The starting design is a 92-residue minibinder that lays two helices against an iron chaperone from Canibacter zhoujuaniae. Every structure and binding outcome described here is computed, and none has been measured.

Target sequence: MTVEMSQGESLQEFFSPVLAKIKVSAHRAQALEILQWIHREFPNLKARIAWNQPMFTDHDTYIIGLSFASKHLSVSPEQAGIAYCEESLKKLKLSYTANLFRIPWGAEPPYDLLRSVIEFNIEDKKSVTGFWR

Starting binder sequence: MTEEEIEEAGRQATLSNLRDMNAEYDAFVRLAEAGELSDKRIEEEARYHAYGLTIIAANIPEDDDSPTAQRSRAIIEILRQMHREVVARRNQ

Modelled complex:
């Protein structure tokens, strides 16, 4: 089920159902911190829950989303986003696949990388009309 | 909690999400196979669902043999094939 954040709703309230599934409280706090950072830095992106995962969209297209595992959170910027940031991922020694990269819980989030890939996706998808690229 | 308990809880949370999505997408596939969905709707939605399910499934190992994980991988391939078929029909 797809849900978008309502006007007047806080990000913490909106994402609480998906964050509640994270059992370790420090992991929940870090996940929320990253989501709040995206919202503050990119206020024109719309917060959405789809596939029981938190994500952000622009003009109804997917920009970036998070998912959660026991030892890390995963960042999913689409395959083109991974390709765009692959050299940075290697330099930072972050684990990644064709579809996502991983941030170990407790590590300092790579905010410069997050900004760069979000900015890339916003620009690269500005003329995209489907949800996925 | 022990490290093993945390690992298993994370795995079960992902499997629970996959189980929910498998049920929804099994219903979509049944409607499509019954001729209840237009080619246009299949073209738009099958790839949309397959990609979303792929992202969830990427949070468990590829070799996870649970019935839920196996079904998710099968549904992804079914949805991708359905998309390829309707695109092929549109191009004839």
């Amino acid at each position: 089920m797809t849900v978008e954040m309502s006007q007047g709703e806080s990000l913490q309230e909106f994402f609480s159902p998906v964050l509640a599934k994270i059992k370790v409280s420090a992991h929940r706090a870090q996940a929320l911190e990253i989501l709040q950072w995206i919202h503050r830095e990119f206020p024109n992106l719309k917060a959405r829950i789809a596939w029981n995962q938190p994500m952000f969209t622009d003009h109804d297209t997917y920009i970036i989303g998070l998912s959660f595992a026991s030892k890390h959170l995963s960042v999913s910027p689409e395959q083109a986003g991974i390709a765009y940031c692959e050299e940075s991922l290697k330099k930072l020694k972050l684990s990644y696949t064709a579809n996502l990269f991983r941030i170990p819980w407790g590590a300092e989030p790579p905010y410069d990388l997050l900004r760069s890939v979000i900015e890339f996706n916003i620009e690269d998808k500005k003329s995209v009309t489907g949800f996925w690229r | 909690m022990t490290e093993e308990e945390i690992e298993e809880a994370g795995r079960q949370a992902t499997l629970s999400n996959l189980r929910d999505m498998n049920a929804e997408y099994d219903a979509f596939v049944r409607l499509a196979e019954a001729g209840e969905l237009s080619d246009k709707r299949i073209e738009e939605e099958a790839r949309y669902h397959a990609y979303g399910l792929t992202i969830i499934a990427a949070n468990i190992p590829e070799d996870d043999d649970s019935p839920t994980a196996q079904r998710s991988r099968a549904i992804i391939e079914i949805l991708r094939q359905m998309h390829r078929e309707v695109v092929a029909r549109r191009n004839q």

Binder helix 1 meets target V24 through I6 and hydrogen-bonds to target S70 through E7. Further along, its N17, M21 and Y25 gather around the target loop bearing W51 and N52. On helix 2, binder Y48, Y51, I55 and I56 lie against one or both of the target's W51 and W132, while R47 and N59 add hydrogen bonds. Each variant is compared with the baseline, the best design so far, and substitutions always refer to the binder.

N17->K + R47->K is predicted to be harmful. Both lysines keep the old hydrogen bonds to the target backbone, but position 17 loses target N52, and binder I6 slips off target V24. The asparagine's short amide may suit this loop better, although the two substitutions cannot be separated.

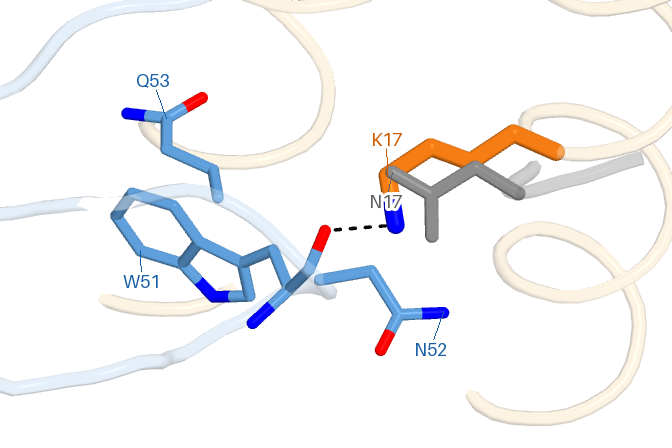
N17->K with target W51, N52 and Q53; in close-ups the old side chain is gray, the new one orange and the target's residues blue. In every panel, a dashed line is a polar contact in that particular model; the text follows the consensus of the predictions, so the two can differ.

With R47->W + I55->H, the predicted effect is very harmful, and the binder has no reliable placement. Binder R47 had bonded to the backbone of target R133, and I55 had rested against target S76 and W132. A polar imidazole may fit poorly where a branched hydrocarbon sat, but the bulky tryptophan could also be responsible.

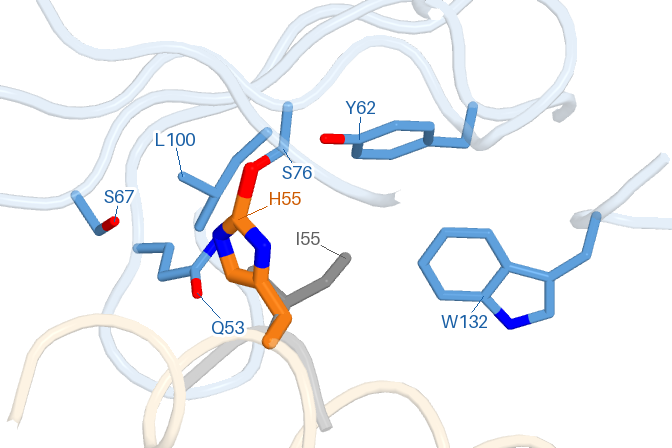
I55->H with target Q53, Y62, S67, S76, L100 and W132.

E7->Q + R47->Q + A58->M comes out as harmful in the prediction. The methionine on helix 2 reaches target N99 as well as L100, but the glutamines give up the hydrogen bonds to target S70 and R133. The added packing apparently does not repay those losses.

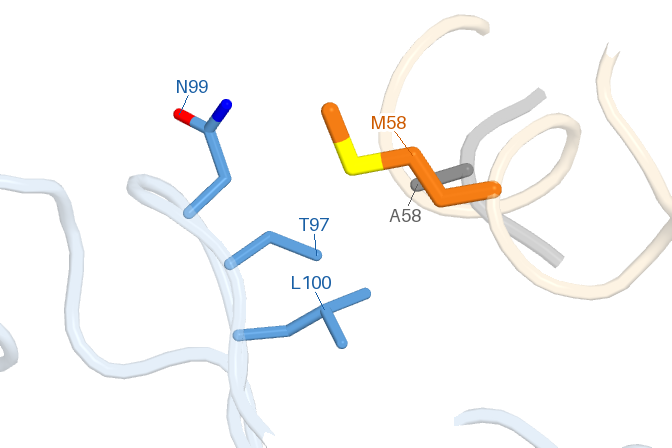
A58->M with target T97, N99 and L100.

N17->G + Y51->N + G52->A is also predicted to be harmful. Glycine leaves the target's W51 loop, and asparagine stays against target W132 without the tyrosine's bond to the Q79 backbone. Alanine does settle against target W51, but its own effect is hidden among the other changes.

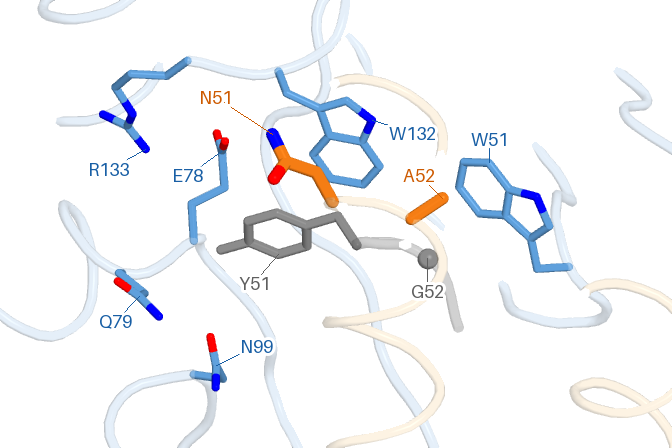
Y51->N + G52->A with target W51, E78, Q79, N99, W132 and R133.

The prediction for R47->L + A58->G is harmful. Leucine's side chain cannot hydrogen-bond to target R133, and glycine lacks the methyl group that met target L100. Glycine also tends to destabilize a helix, which may add to the cost.

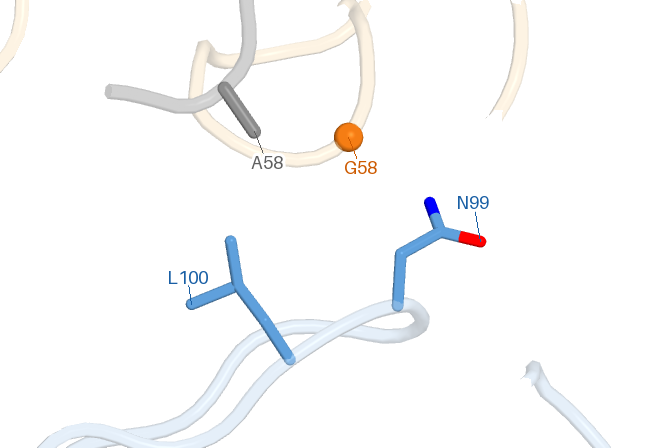
A58->G with target N99 and L100.

E7->K + A9->H, both on helix 1, is predicted to be harmful. Histidine makes fuller contact with target K23 than alanine does, but lysine loses the hydrogen bond to target S70. It also brings a positive charge near target K71, a plausible penalty.

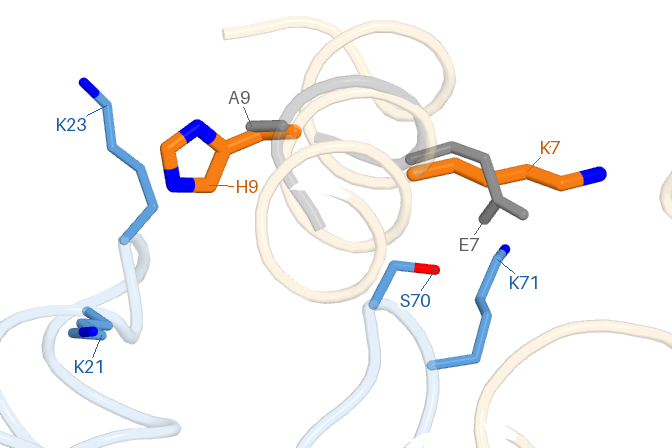
E7->K + A9->H with target K21, K23, S70 and K71.

For I55->Q + N59->K, the computed outcome is very harmful, with no dependable model of the complex. The pair replaces a nonpolar contact with target W132 and the amide that bonded to target S67 and S74. A long, charged lysine may be hard to accommodate against those serines.

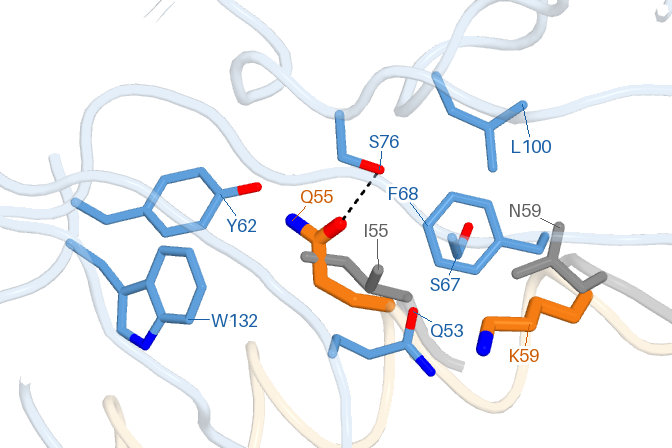
N59->K + I55->Q with target Q53, Y62, S67, F68, S76, L100 and W132.

E24->L + I56->K is likewise predicted to be very harmful, and the docking becomes uncertain. Binder E24 had only grazed target M1, whereas I56 lay against target W51. Burying a charge beside that ring is the likelier problem.

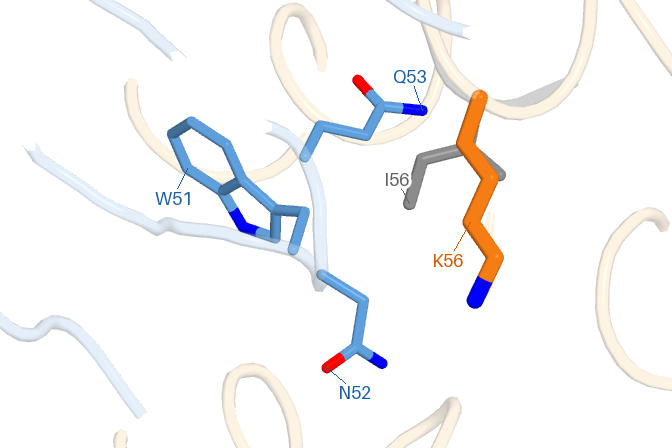
I56->K with target W51, N52 and Q53.

E7->H + E24->Y + Y51->F is predicted to be harmless, leaving the result about level and the baseline unchanged. Histidine preserves the hydrogen bond to target S70, and the new tyrosine finds no lasting partner. Phenylalanine loses the bond to target Q79 but stays against W132, suggesting that the ring matters more here than the hydroxyl.

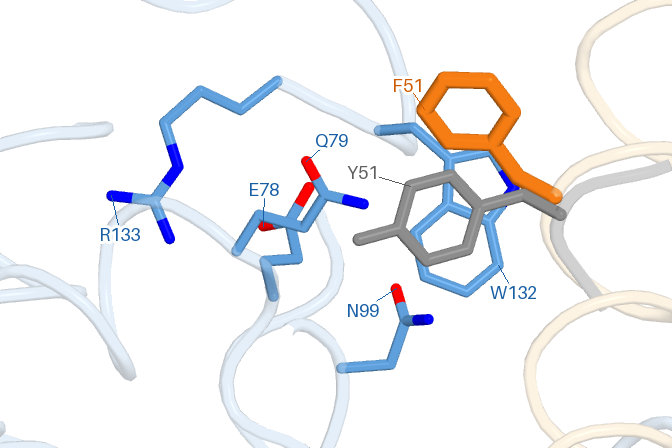
Y51->F with target E78, Q79, N99, W132 and R133.

L53->V + I55->E proves very harmful in the model, which cannot place the binder with confidence. Binder L53 was only marginally in touch with target W51. Suspicion therefore falls on the glutamate, which would have to shed water to take the isoleucine's place by target S76 and W132.

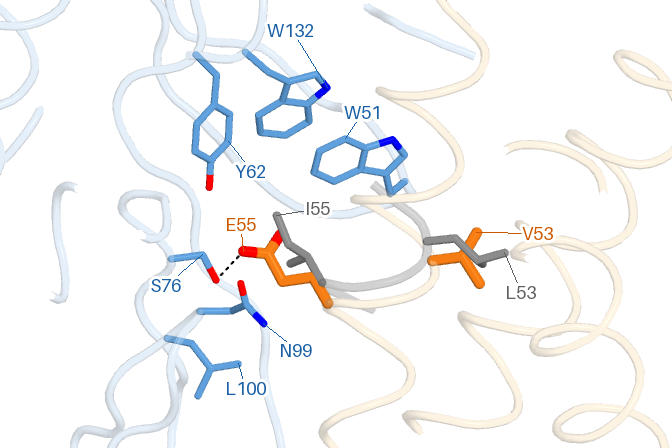
I55->E + L53->V with target W51, Y62, S76, N99, L100 and W132.

T54->V + I55->Q is predicted to be harmful. Position 54 merely brushes target N99 before and after, while the glutamine keeps target W132 but loses S76. Since this complex holds together, I55->Q alone probably does not account for the collapse seen when it accompanies N59->K.

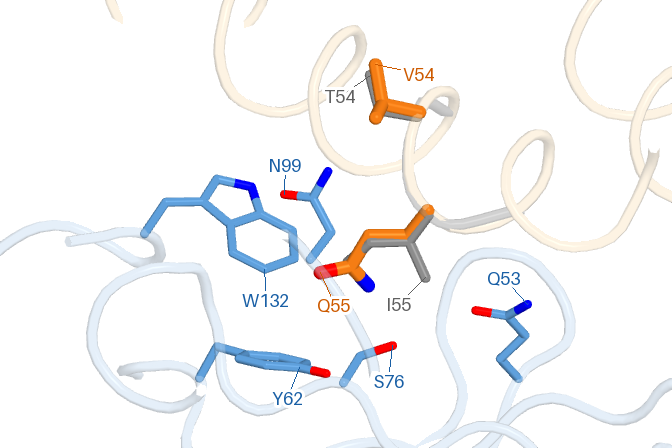
I55->Q + T54->V with target Q53, Y62, S76, N99 and W132.

Y48->L + G52->D + I56->L has a very harmful predicted effect and yields no trustworthy arrangement. All three positions on helix 2 faced target W51, and the first two also bordered W132. The leucines remain hydrophobic, so an aspartate forced between the tryptophans is the most plausible cause.

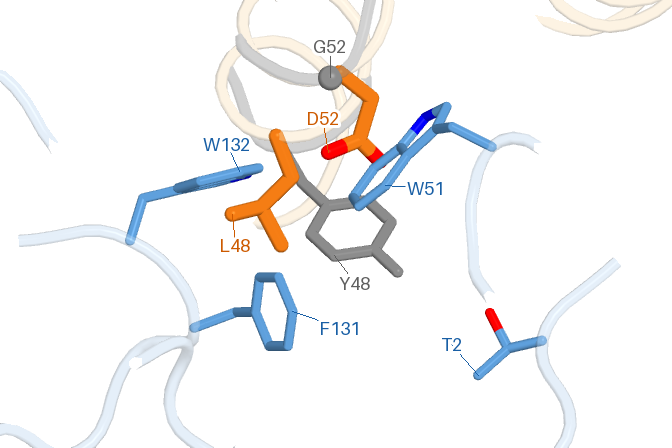
Y48->L + G52->D, with the variant laid onto the earlier design's pose, beside target T2, W51, F131 and W132.

Y51->L + L53->V + I55->L is predicted to be very harmful, and the binder shifts. Its L51 now meets target Y62 and its L55 meets Q53, S67 and S76, both having left W132. Binder N17 also loses its bond to target W51. Shape seems to count alongside hydrophobicity, since these conservative-looking changes move the whole interface.

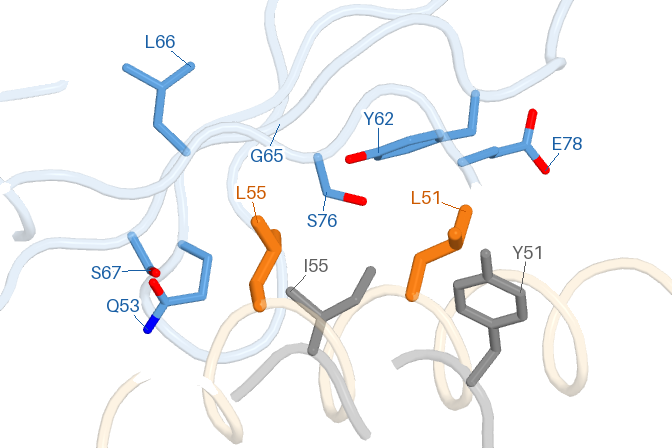
I55->L + Y51->L with target Q53, Y62, G65, L66, S67, S76 and E78.

A9->L + G52->W is predicted to be helpful and becomes the baseline. Leucine rests against target K23, which alanine hardly reached. Where glycine offered almost no surface, the tryptophan contacts target W51, Q53, M55, Y62 and W132, and binder E7 also gains a salt bridge to target K71. Filling an empty, largely nonpolar pocket probably explains much of the gain, though neither substitution is tested alone.

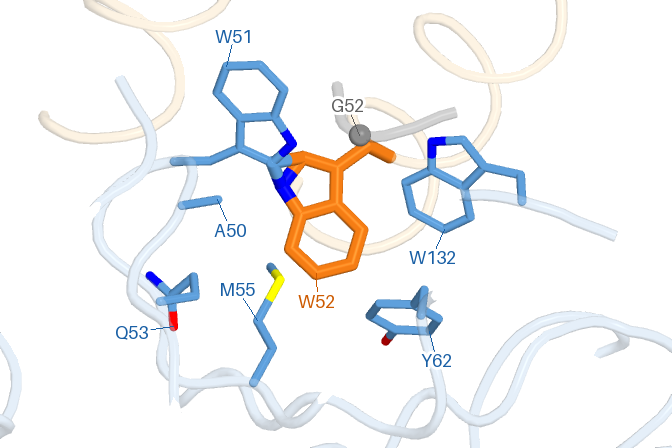
G52->W with target A50, W51, Q53, M55, Y62 and W132.

On this baseline, Y48->L + H49->L is helpful by prediction and is carried forward. Binder Y48 had been left with only target W132, whereas L48 fits among target A50, W51, M55, F131 and W132. Binder L49 meets target W51, which histidine did not, and binder D20 pairs with target K21 as the E7 salt bridge is lost. Leucine may fit better beside the new tryptophan, and its presence here strengthens the earlier case against G52->D.

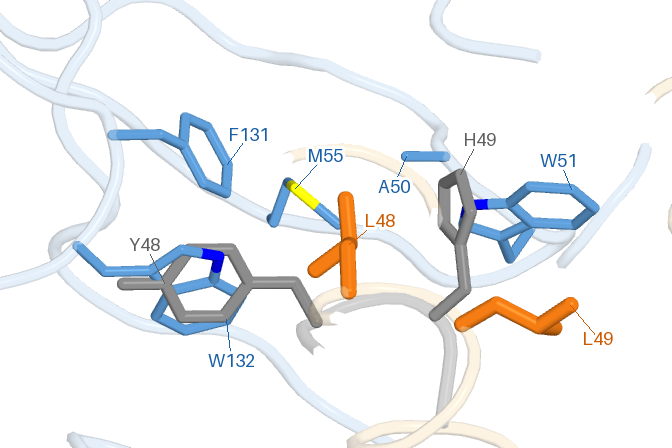
Y48->L + H49->L, with the old binder laid onto the new pose, beside target A50, W51, M55, F131 and W132.

S38->P + E44->R + I56->L is predicted to be helpful and gives the next baseline. The proline sits in a binder loop without steady target contact, and L56 touches target Q53 more lightly than the isoleucine did. Binder R44 stays against target F131 and gains a backbone hydrogen bond to W132, but brings its charge near target R48. These mixed changes do not clearly explain the gain.

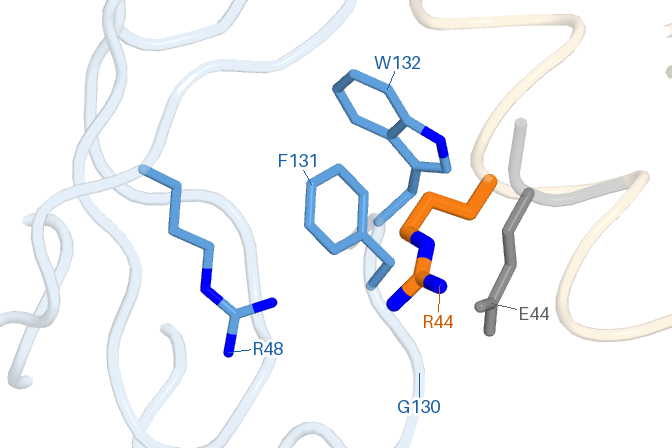
E44->R with target R48, G130, F131 and W132.

R47->H + A58->Q is computed to be harmful. In this baseline, binder R47 forms a salt bridge with target E78, which the shorter, mostly neutral histidine loses while staying against W132. The glutamine only skims the target around N99 and L100, and seems to offer little in return.

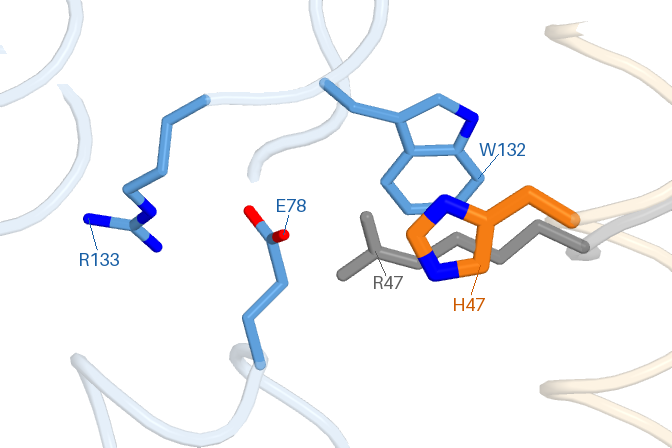
R47->H with target E78, W132 and R133.

With F28->L + A58->Q, the prediction is very harmful. Phenylalanine on helix 1 had spanned target M1 and W51, while leucine reaches only W51, and the hydrogen bonds from binder E24 to target N52 and binder R44 to target W132 disappear. The glutamine makes no stable contact, so losing the aromatic ring is the likelier cause.

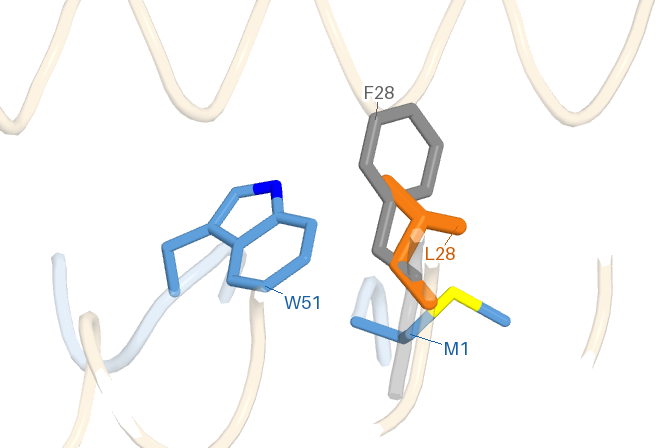
F28->L with target M1 and W51.

S16->T + L49->K + Y51->R is predicted to be very harmful, and no convincing complex emerges. Binder S16 had bonded to target K21, L49 had covered target W51, and Y51 had lain against target S76 and N99. Putting positive charges into those two packed positions is probably more disruptive than the threonine.

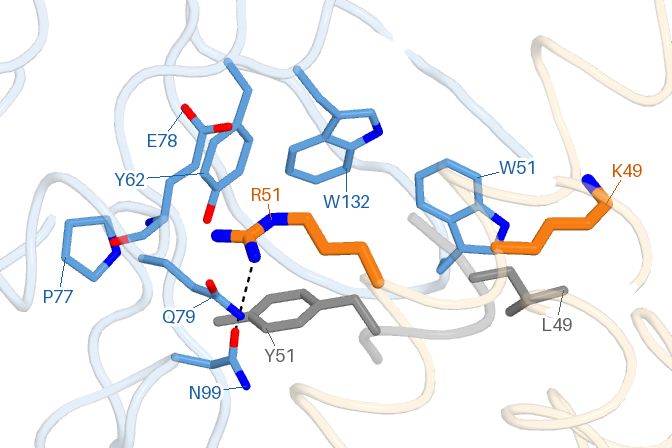
Y51->R + L49->K with target W51, Y62, P77, E78, Q79, N99 and W132.

The best design overall carries A9->L + S38->P + E44->R + Y48->L + H49->L + G52->W + I56->L. It is predicted to bind far better than the start, with a confidently modelled interface.

Final binder sequence: MTEEEIEELGRQATLSNLRDMNAEYDAFVRLAEAGELPDKRIEREARLLAYWLTILAANIPEDDDSPTAQRSRAIIEILRQMHREVVARRNQ

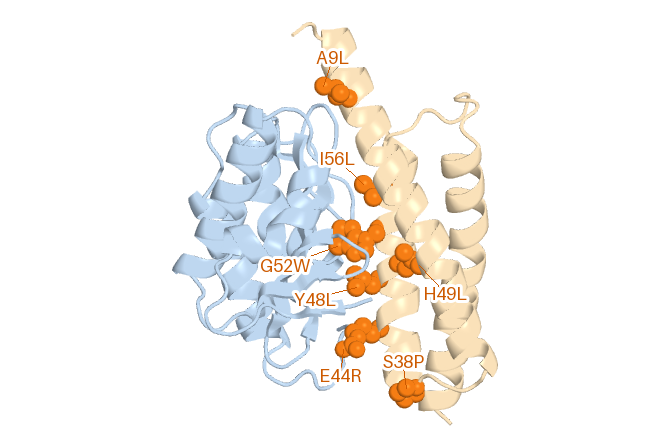
The whole final complex, with the target pale blue, the binder pale orange and the side chains that differ from the start as orange spheres.

For this target, the predictions favor close nonpolar packing around W51 and W132 and the neighboring strands. Binder helix 2 supplies it with leucines at 48 and 49, a tryptophan at 52, an aromatic ring at 51 and isoleucine at 55, which ends up against target L100. Helix 1 helps cover target W51 with M21 and the ring of F28, and its L9 lies against target K23. Around this core, the models favor complementary polar partners: binder R47 for target E78, binder D20 and S16 for target K21, and a side chain at binder position 7 that can pair with target S70 or K71.

The predictions disfavor charges at binder positions 49, 51, 52, 55 and 56, any of the tested replacements for I55 or R47, and a smaller side chain at 28. Because every variant combines substitutions, these preferences are inferred from patterns across the series.